# Editing a minibinder against a cupin type-2 domain-containing protein

The target is a cupin type-2 domain-containing protein from unclassified Bacteroidota.

Target sequence: MKIAGNIFNSSINQNDPSEVFDTLFDGSVKIERILSSGHTTPGGQWYDQPADEWVLLIQGSAKLLFAENEEVTLEAGDYIFIPAHQKHRVSYTSSEPSCIWLAIHGQLKNIFLQK

Starting binder sequence: QHHSLSSEELRELLEFIARIMKRAFLRRYARRIRRHHHHHHNRRRRRRLRRILRLFARAQRASDDNLFEEFQRFLRAIREFFRSEREEEEERVQ

Folding the sequences together gives this model.
Amino acid sequence: MKIAGNIFNSSINQNDPSEVFDTLFDGSVKIERILSSGHTTPGGQWYDQPADEWVLLIQGSAKLLFAENEEVTLEAGDYIFIPAHQKHRVSYTSSEPSCIWLAIHGQLKNIFLQK
Amino acid sequence: QHHSLSSEELRELLEFIARIMKRAFLRRYARRIRRHHHHHHNRRRRRRLRRILRLFARAQRASDDNLFEEFQRFLRAIREFFRSEREEEEERVQ
Repeated sequence: MKIAGNIFNSSINQNDPSEVFDTLFDGSVKIERILSSGHTTPGGQWYDQPADEWVLLIQGSAKLLFAENEEVTLEAGDYIFIPAHQKHRVSYTSSEPSCIWLAIHGQLKNIFLQK
Repeated sequence: QHHSLSSEELRELLEFIARIMKRAFLRRYARRIRRHHHHHHNRRRRRRLRRILRLFARAQRASDDNLFEEFQRFLRAIREFFRSEREEEEERVQ
């Protein structure tokens, strides 16, 4: 896979959504850049994905909420591995600075260790 | 859709992530040095810089067998740096 570009370039000044997805690569894994600024997962909604996700917060601060009211705070440089079908939602994203995320989806067990 | 990564694909993926994290680290490091250029604590920051750059170089030279381990060491050092900077800022406010 050959991926070029600057993760900090914002070509997205979209008018509206506080969360924007750019697909950087889609093949053996899917790689996305996510821009968010104050966005949270809409009330009552949970992500429940069929693939594993490794997500890295490059800029900003954020909170993820997992089932059983487990909350994880992420700051720049933090990453977390979310196994397939683990329900989660975004409960906070900073706006100054805004958040830049890198998310990788696929069969990722044994590729990324969090500790 | 998704299948096991080849060793070449895995190397390219990890190198891509490492470059992103190195860039993020250097941006933050430069901001910290600029803010604290009159403080004696910049010696600790320079020591951490050297360590992180060594770990980046090691990950780039790692064999396929050691690639993931060296990548994890590099990422851990960056996370420790970011955490340490936040703790120092909090103590300074105290």

All structures, and the effect of every edit, are computed predictions rather than measurements.

## Candidate 1

Compared with the starting design, our first baseline, the binder carrying S to P at position 4 shows a gain in predicted affinity. The serine, in the binder's N-terminal loop, has no lasting contact with the target, whereas proline rests against target Q107. Nearby, the backbone of binder H2 gains a hydrogen bond to Q107, and binder H3 meets target S28. Proline restricts backbone motion, so it may hold the loop in a useful shape. This candidate becomes the baseline.

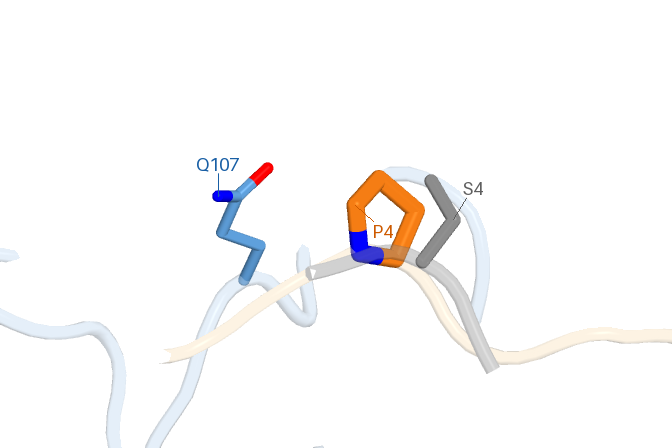
S to P at position 4 beside target Q107, with the old side chain gray, the new one orange and the target residue blue. Each close-up shows one of several predicted models, with close polar atoms joined by dashes; some don't hold up in repeat predictions, and the text doesn't count them.

## Candidate 2

The model says L to V at position 53 weakens the interface. Neither side chain, in binder helix 2, engages the target, yet binder E12 loses its hydrogen bond to the backbone of target M1. Valine suits helices less well than leucine and may disturb the binder's fold, though the contacts do not establish a cause. L53 stays.

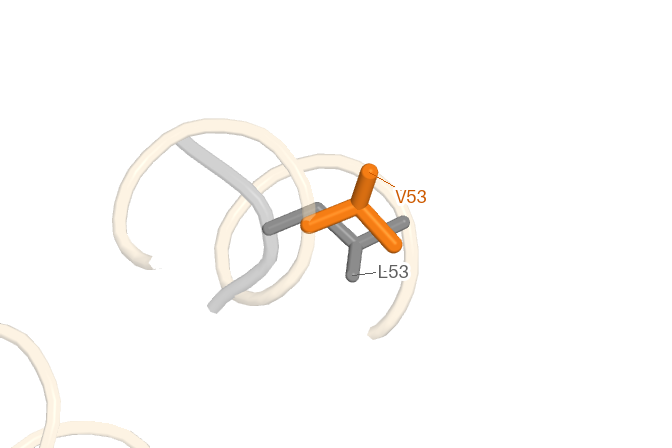
L to V at position 53, with no target residue near enough to draw.

## Candidate 3

Judged against the baseline, H to Y at position 2 confers improved predicted binding. This loop histidine lies against target V29, K30 and G106, with a backbone hydrogen bond to Q107. Tyrosine preserves these interactions and also reaches target A51 and H105. Its larger ring probably covers this patch more fully. The edit joins P4 in the baseline.

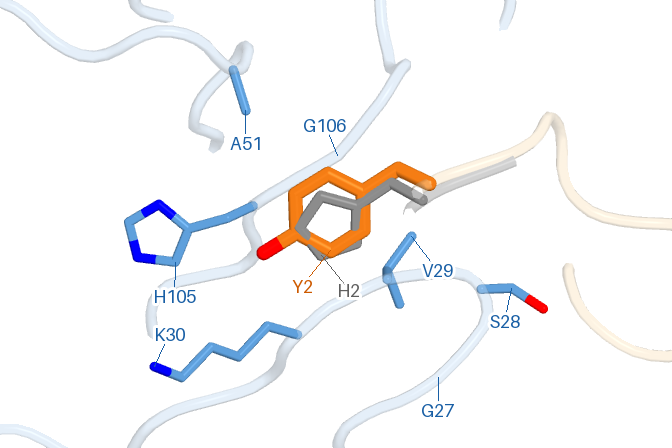
H to Y at position 2, among target V29, K30, A51, H105 and G106.

## Candidate 4

The variant with L to Q at position 10 performs better than the baseline in the prediction. Both residues, in binder helix 1, touch target I111, and the differences arise around them. Binder L13 gains contact with target F112, binder L14 with target I111, and binder Y2 with target S28. Meanwhile Y2 leaves target K30, and binder H3 and E9 lose hydrogen bonds to S28. A polar residue here may let the neighboring leucines settle against the target's hydrophobic helix. Q10 is carried forward.

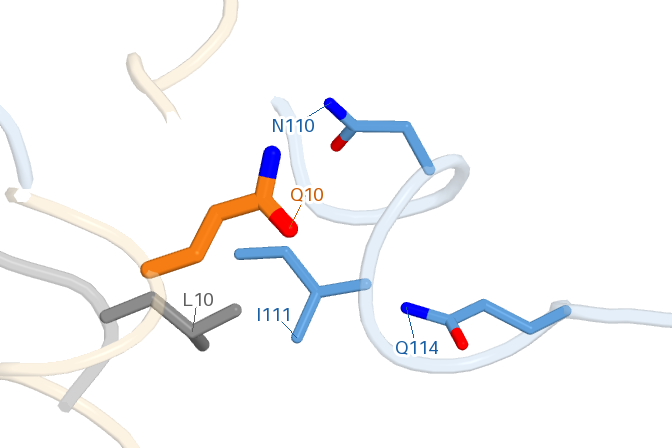
L to Q at position 10, near target N110, I111 and Q114.

## Candidate 5

Once L to Y at position 5 is introduced, the design is predicted to become a far weaker binder. The loop leucine sits against target V29 and I111. Tyrosine retains both and adds hydrogen bonds to the backbone of target S28 and Q107, but binder Y2 loses touch with target S28, V29 and A51. The bulkier ring seems to displace its neighbor, a cost that new contacts here and along helix 1 do not repay. The baseline keeps L5.

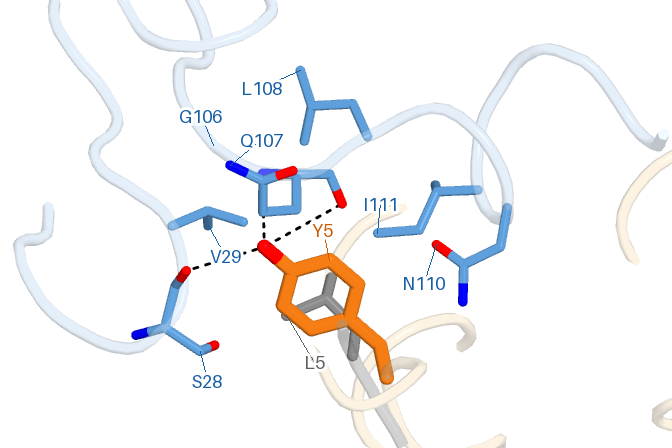
L to Y at position 5, with target S28, V29, Q107 and I111.

## Candidate 6

If R to H at position 79 is made, the binder is expected to bind worse. From binder helix 3, arginine contacts target G77 and forms a salt bridge with D78. Histidine hydrogen bonds to D78 instead, and elsewhere binder L14 parts from target F112. Being shorter and mostly uncharged, histidine is probably a poorer partner for the acidic side chain. The edit is dropped.

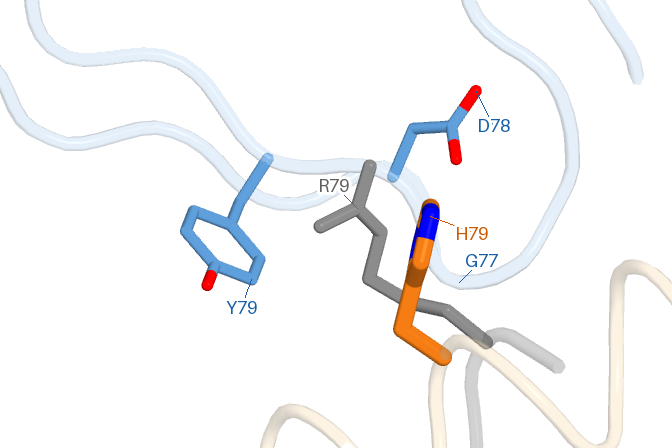
R to H at position 79, beside target G77, D78 and Y79.

## Candidate 7

In comparison to the baseline, the binder carrying R to Q at position 23 shows essentially no change in predicted affinity. Glutamine maintains this helix 1 position's contact with target F8 but lacks arginine's hydrogen bond to the backbone of target G5. That bond therefore appears dispensable. With nothing gained, R23 remains.

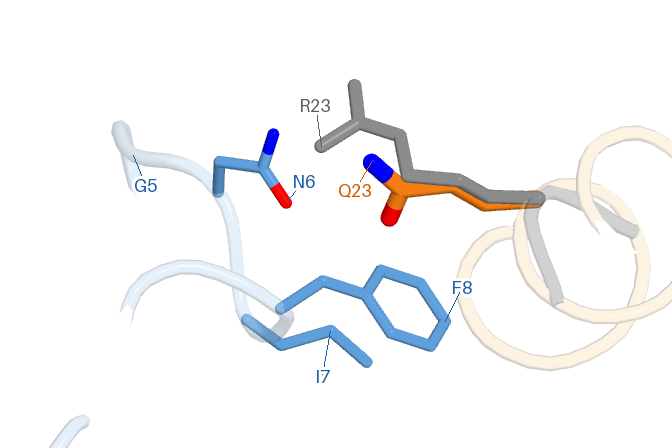
R to Q at position 23, alongside target G5 through F8.

## Candidate 8

According to the model, Y to F at position 2 leaves the interface about as strong as before. Like tyrosine, phenylalanine covers target S28, V29, A51, H105 and G106; it also picks up K30 and a backbone hydrogen bond to Q107. The tie suggests that the ring supplies the benefit and the hydroxyl adds little. Y2 is retained.

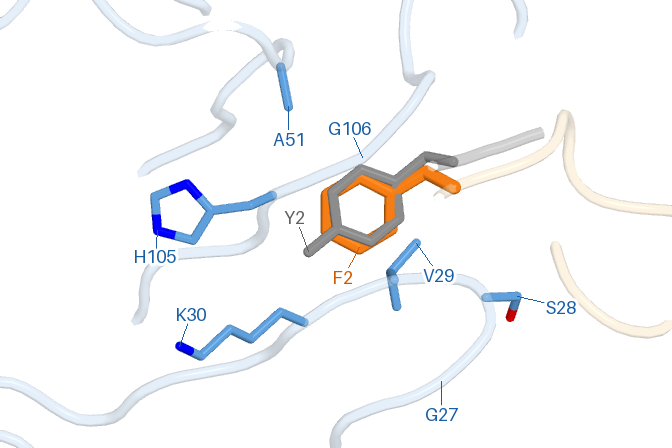
Y to F at position 2, among target S28, V29, K30, A51, H105 and G106.

## Candidate 9

Set against the baseline, Q to H at position 10 confers no appreciable change in modelled binding. Histidine meets target I111 as glutamine does, and binder E9 recovers its hydrogen bond to target S28 without evident benefit. The position seems to accept polar side chains of different shapes. Q10 stays.

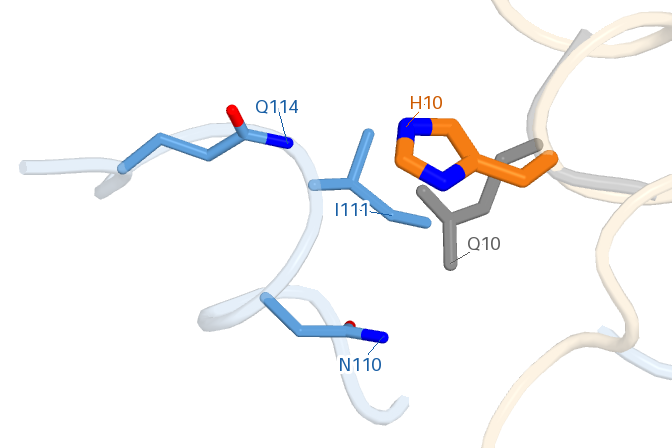
Q to H at position 10, near target N110, I111 and Q114.

## Candidate 10

Against the target, the variant with Y to V at position 2 is predicted to perform worse than the baseline. Tyrosine spans target S28, V29, A51, H105 and G106, while valine only grazes S28 and Q107. Binder L14 also loses target I111. Taken with histidine and phenylalanine, this suggests that the patch favors a large aromatic ring, whose reach a short branched side chain cannot match. The edit is set aside.

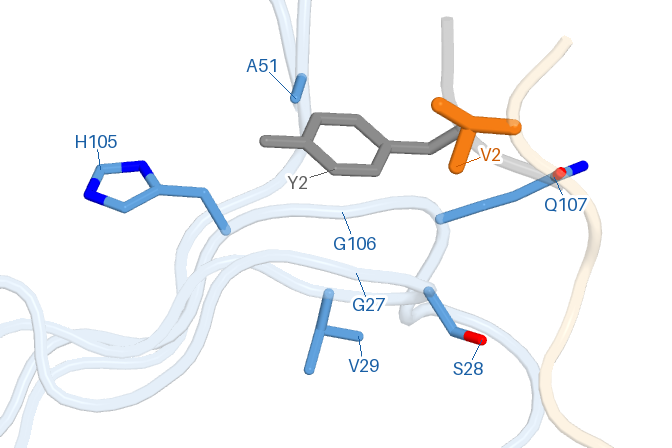
Y to V at position 2, with target S28, V29, A51, H105, G106 and Q107.

## Candidate 11

With M to K at position 21 introduced, the design becomes a much weaker binder in the model. Methionine extends from binder helix 1 to target L56, a hydrophobic strand residue. The lysine variant cannot be placed reliably, so its contacts are unknown. A plausible explanation is the cost of burying a charge against a nonpolar surface. M21 is kept.

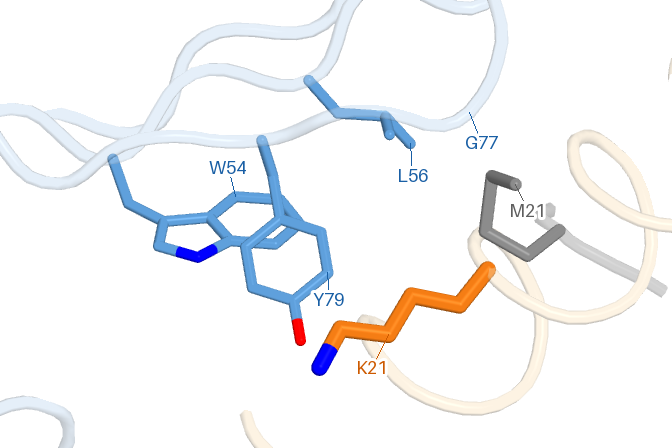
M to K at position 21, with target W54, L56, G77 and Y79.

## Candidate 12

If Q to K at position 10 is made, the binder is predicted to bind about equally well. Lysine stays against target I111 and also reaches N110, donating a hydrogen bond to its backbone. An exposed hydrogen bond competes with water, which may explain the lack of gain. Glutamine, histidine and lysine all serve similarly here, and the baseline is unchanged.

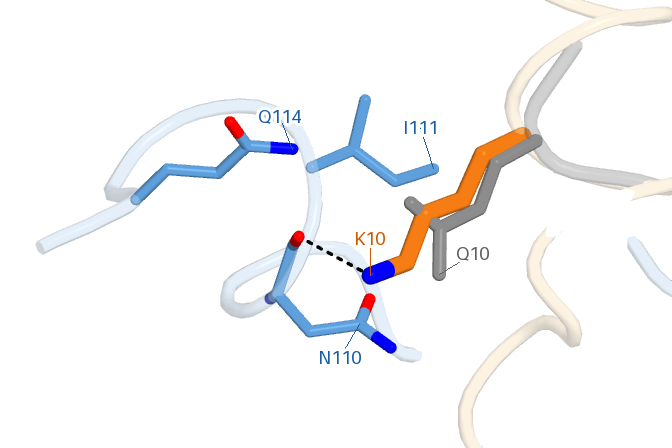
Q to K at position 10, beside target N110, I111 and Q114.

## Candidate 13

Relative to the baseline, the binder carrying N to E at position 66 shows about the same computed affinity. This helix 3 position makes no persistent contact with the target before or after the edit, so the added negative charge presumably has little to act on. N66 remains.

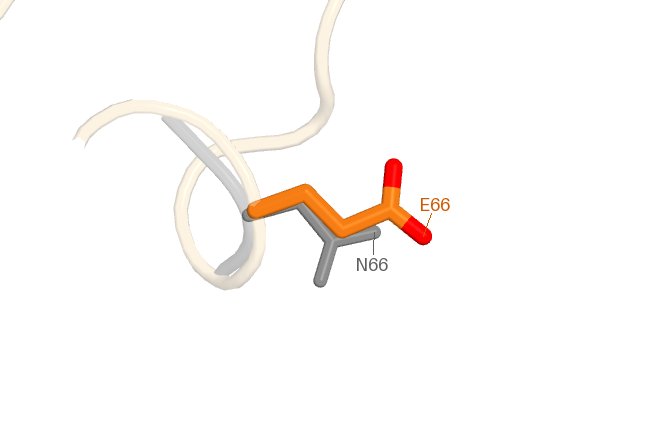
N to E at position 66, with no target residue within drawing range.

## Candidate 14

The model says M to N at position 21 greatly weakens the interface. Methionine rests on target L56, which the shorter, polar asparagine scarcely reaches. New contacts from binder I20 to target L102 and binder R79 to target D78 do not compensate. Since neutral asparagine and charged lysine both fare badly, the shared problem is probably the loss of hydrophobic packing. The edit is discarded.

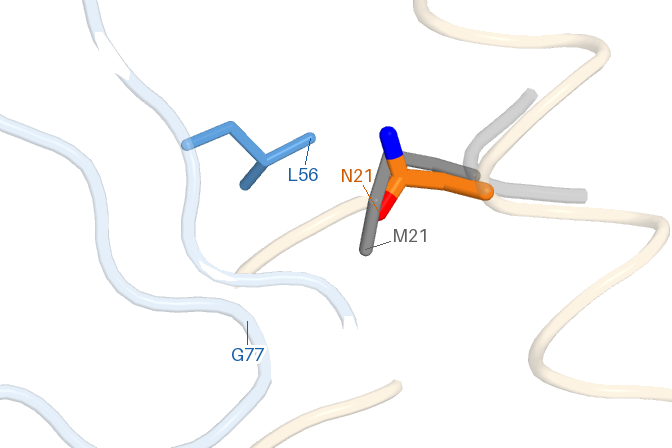
M to N at position 21, next to target L56 and G77.

## Candidate 15

Judged against the baseline, R to K at position 79 makes little difference to predicted binding. Lysine preserves both the contact with target G77 and the salt bridge with D78. The contrast with histidine suggests that a long, positively charged side chain is what counts. The baseline keeps R79.

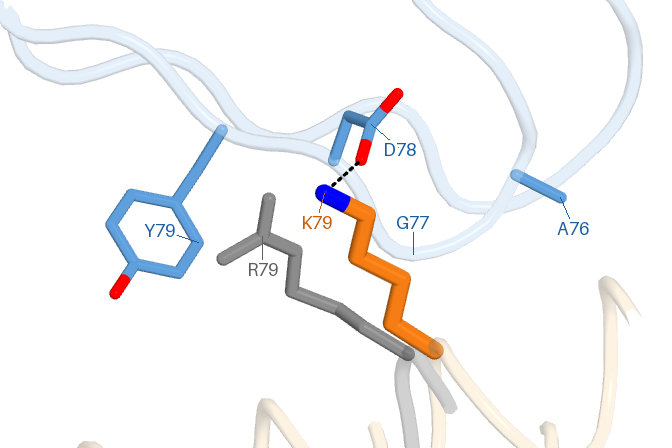
R to K at position 79, alongside target A76, G77, D78 and Y79.

## Candidate 16

The variant with M to L at position 21 performs on par with the baseline in the model. Leucine maintains the contact with target L56. Its tolerance, where lysine and asparagine are so costly, supports the inference that this site needs nonpolar bulk, which either methionine or leucine can supply. M21 stays.

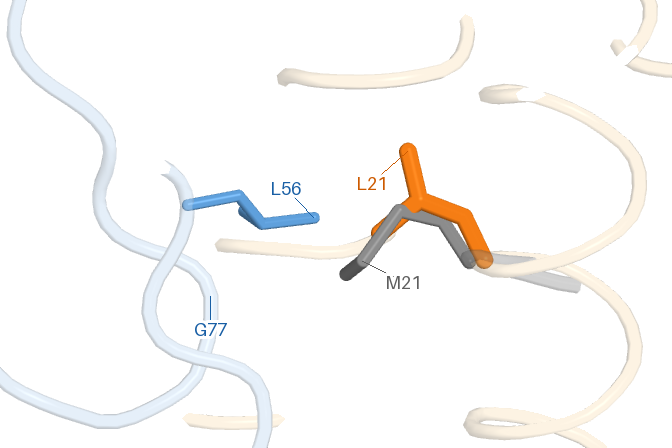
M to L at position 21, next to target L56 and G77.

## Candidate 17

Once I to P at position 20 is introduced, predicted binding becomes far weaker. Isoleucine leans on target I7, and proline fails to sustain any target contact. Proline also lacks the backbone amide hydrogen that a helix uses, so it may distort helix 1, which carries much of the interface. Its setting here differs sharply from the loop at position 4. I20 is retained.

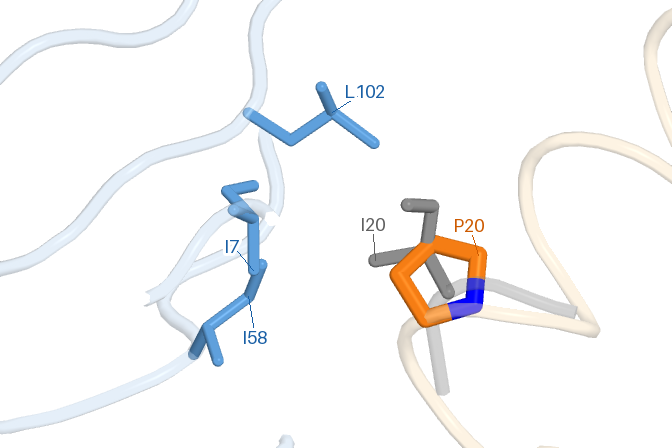
I to P at position 20, with target I7, I58 and L102.

## Candidate 18

If R to Y at position 86 is made, the binder is expected to bind about as well as the baseline. Arginine, in binder helix 3, touches target E75, while tyrosine finds no regular partner on the target. This peripheral contact apparently contributes little. The edit is not adopted.

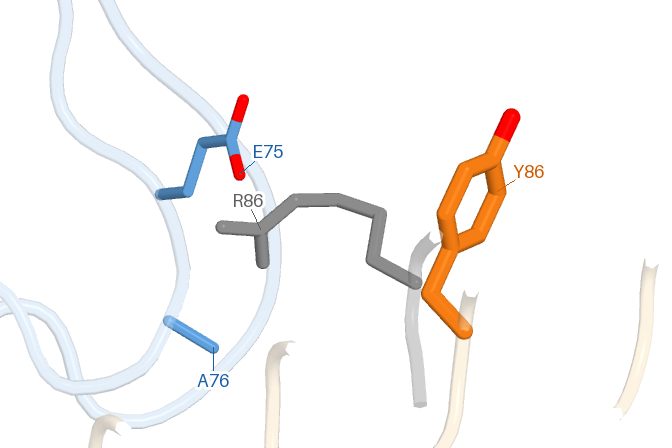
R to Y at position 86, near target E75 and A76.

## Candidate 19

Compared with the baseline, the binder carrying R to H at position 27 shows no real change in predicted affinity. Both side chains reach from binder helix 1 to target F8, and binder I20 gains contact with target L102. Either residue can lie against an aromatic ring, so arginine's charge seems unnecessary here. R27 remains.

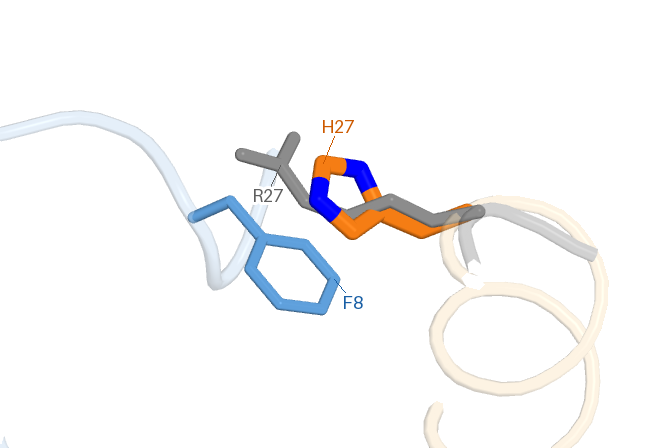
R to H at position 27, beside target F8.

## The final design and what the target favors

The best design is candidate 4, which combines S to P at position 4, H to Y at position 2 and L to Q at position 10. It is predicted to bind far better than the starting design, and its interface is modelled with confidence.

Final binder sequence: QYHPLSSEEQRELLEFIARIMKRAFLRRYARRIRRHHHHHHNRRRRRRLRRILRLFARAQRASDDNLFEEFQRFLRAIREFFRSEREEEEERVQ

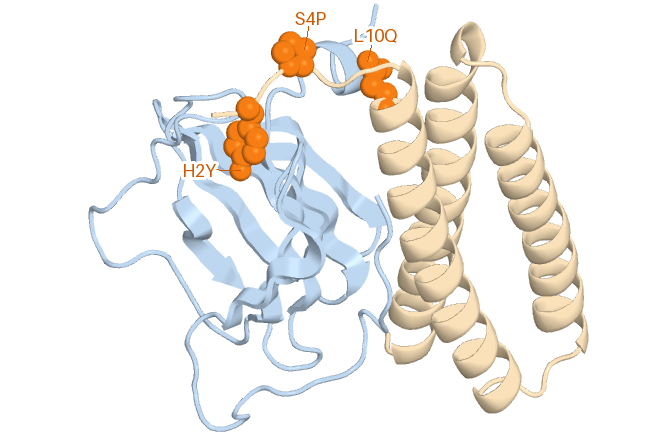
The final complex, with the target pale blue, the binder pale orange and the side chains that differ from the start as orange spheres.

In the binder's N-terminal loop, the predictions favor tyrosine or phenylalanine at position 2, spanning target V29, A51 and H105, and proline at position 4 against target Q107. They prefer leucine to the bulkier tyrosine at position 5.

Helix 1 supplies the hydrophobic center. Binder L13, L14, F16 and I17 cover a surface including target W54, L102, I104 and F112, supported by binder F68 and L75 from helix 3, although none of these positions is tested by an edit. The predictions favor keeping binder I20 against target I7, and methionine or leucine at position 21 against target L56. Toward the edges, they favor a polar residue at position 10 beside target I111, and arginine or lysine at position 79 opposite target D78. Binder positions 23, 27, 66 and 86 tolerate the edits tried.

The predictions disfavor a small side chain at position 2, valine at position 53 and loss of the salt bridge at position 79. They weigh most heavily against crowding position 5, putting proline into the helix at position 20, and placing a polar or charged residue at position 21.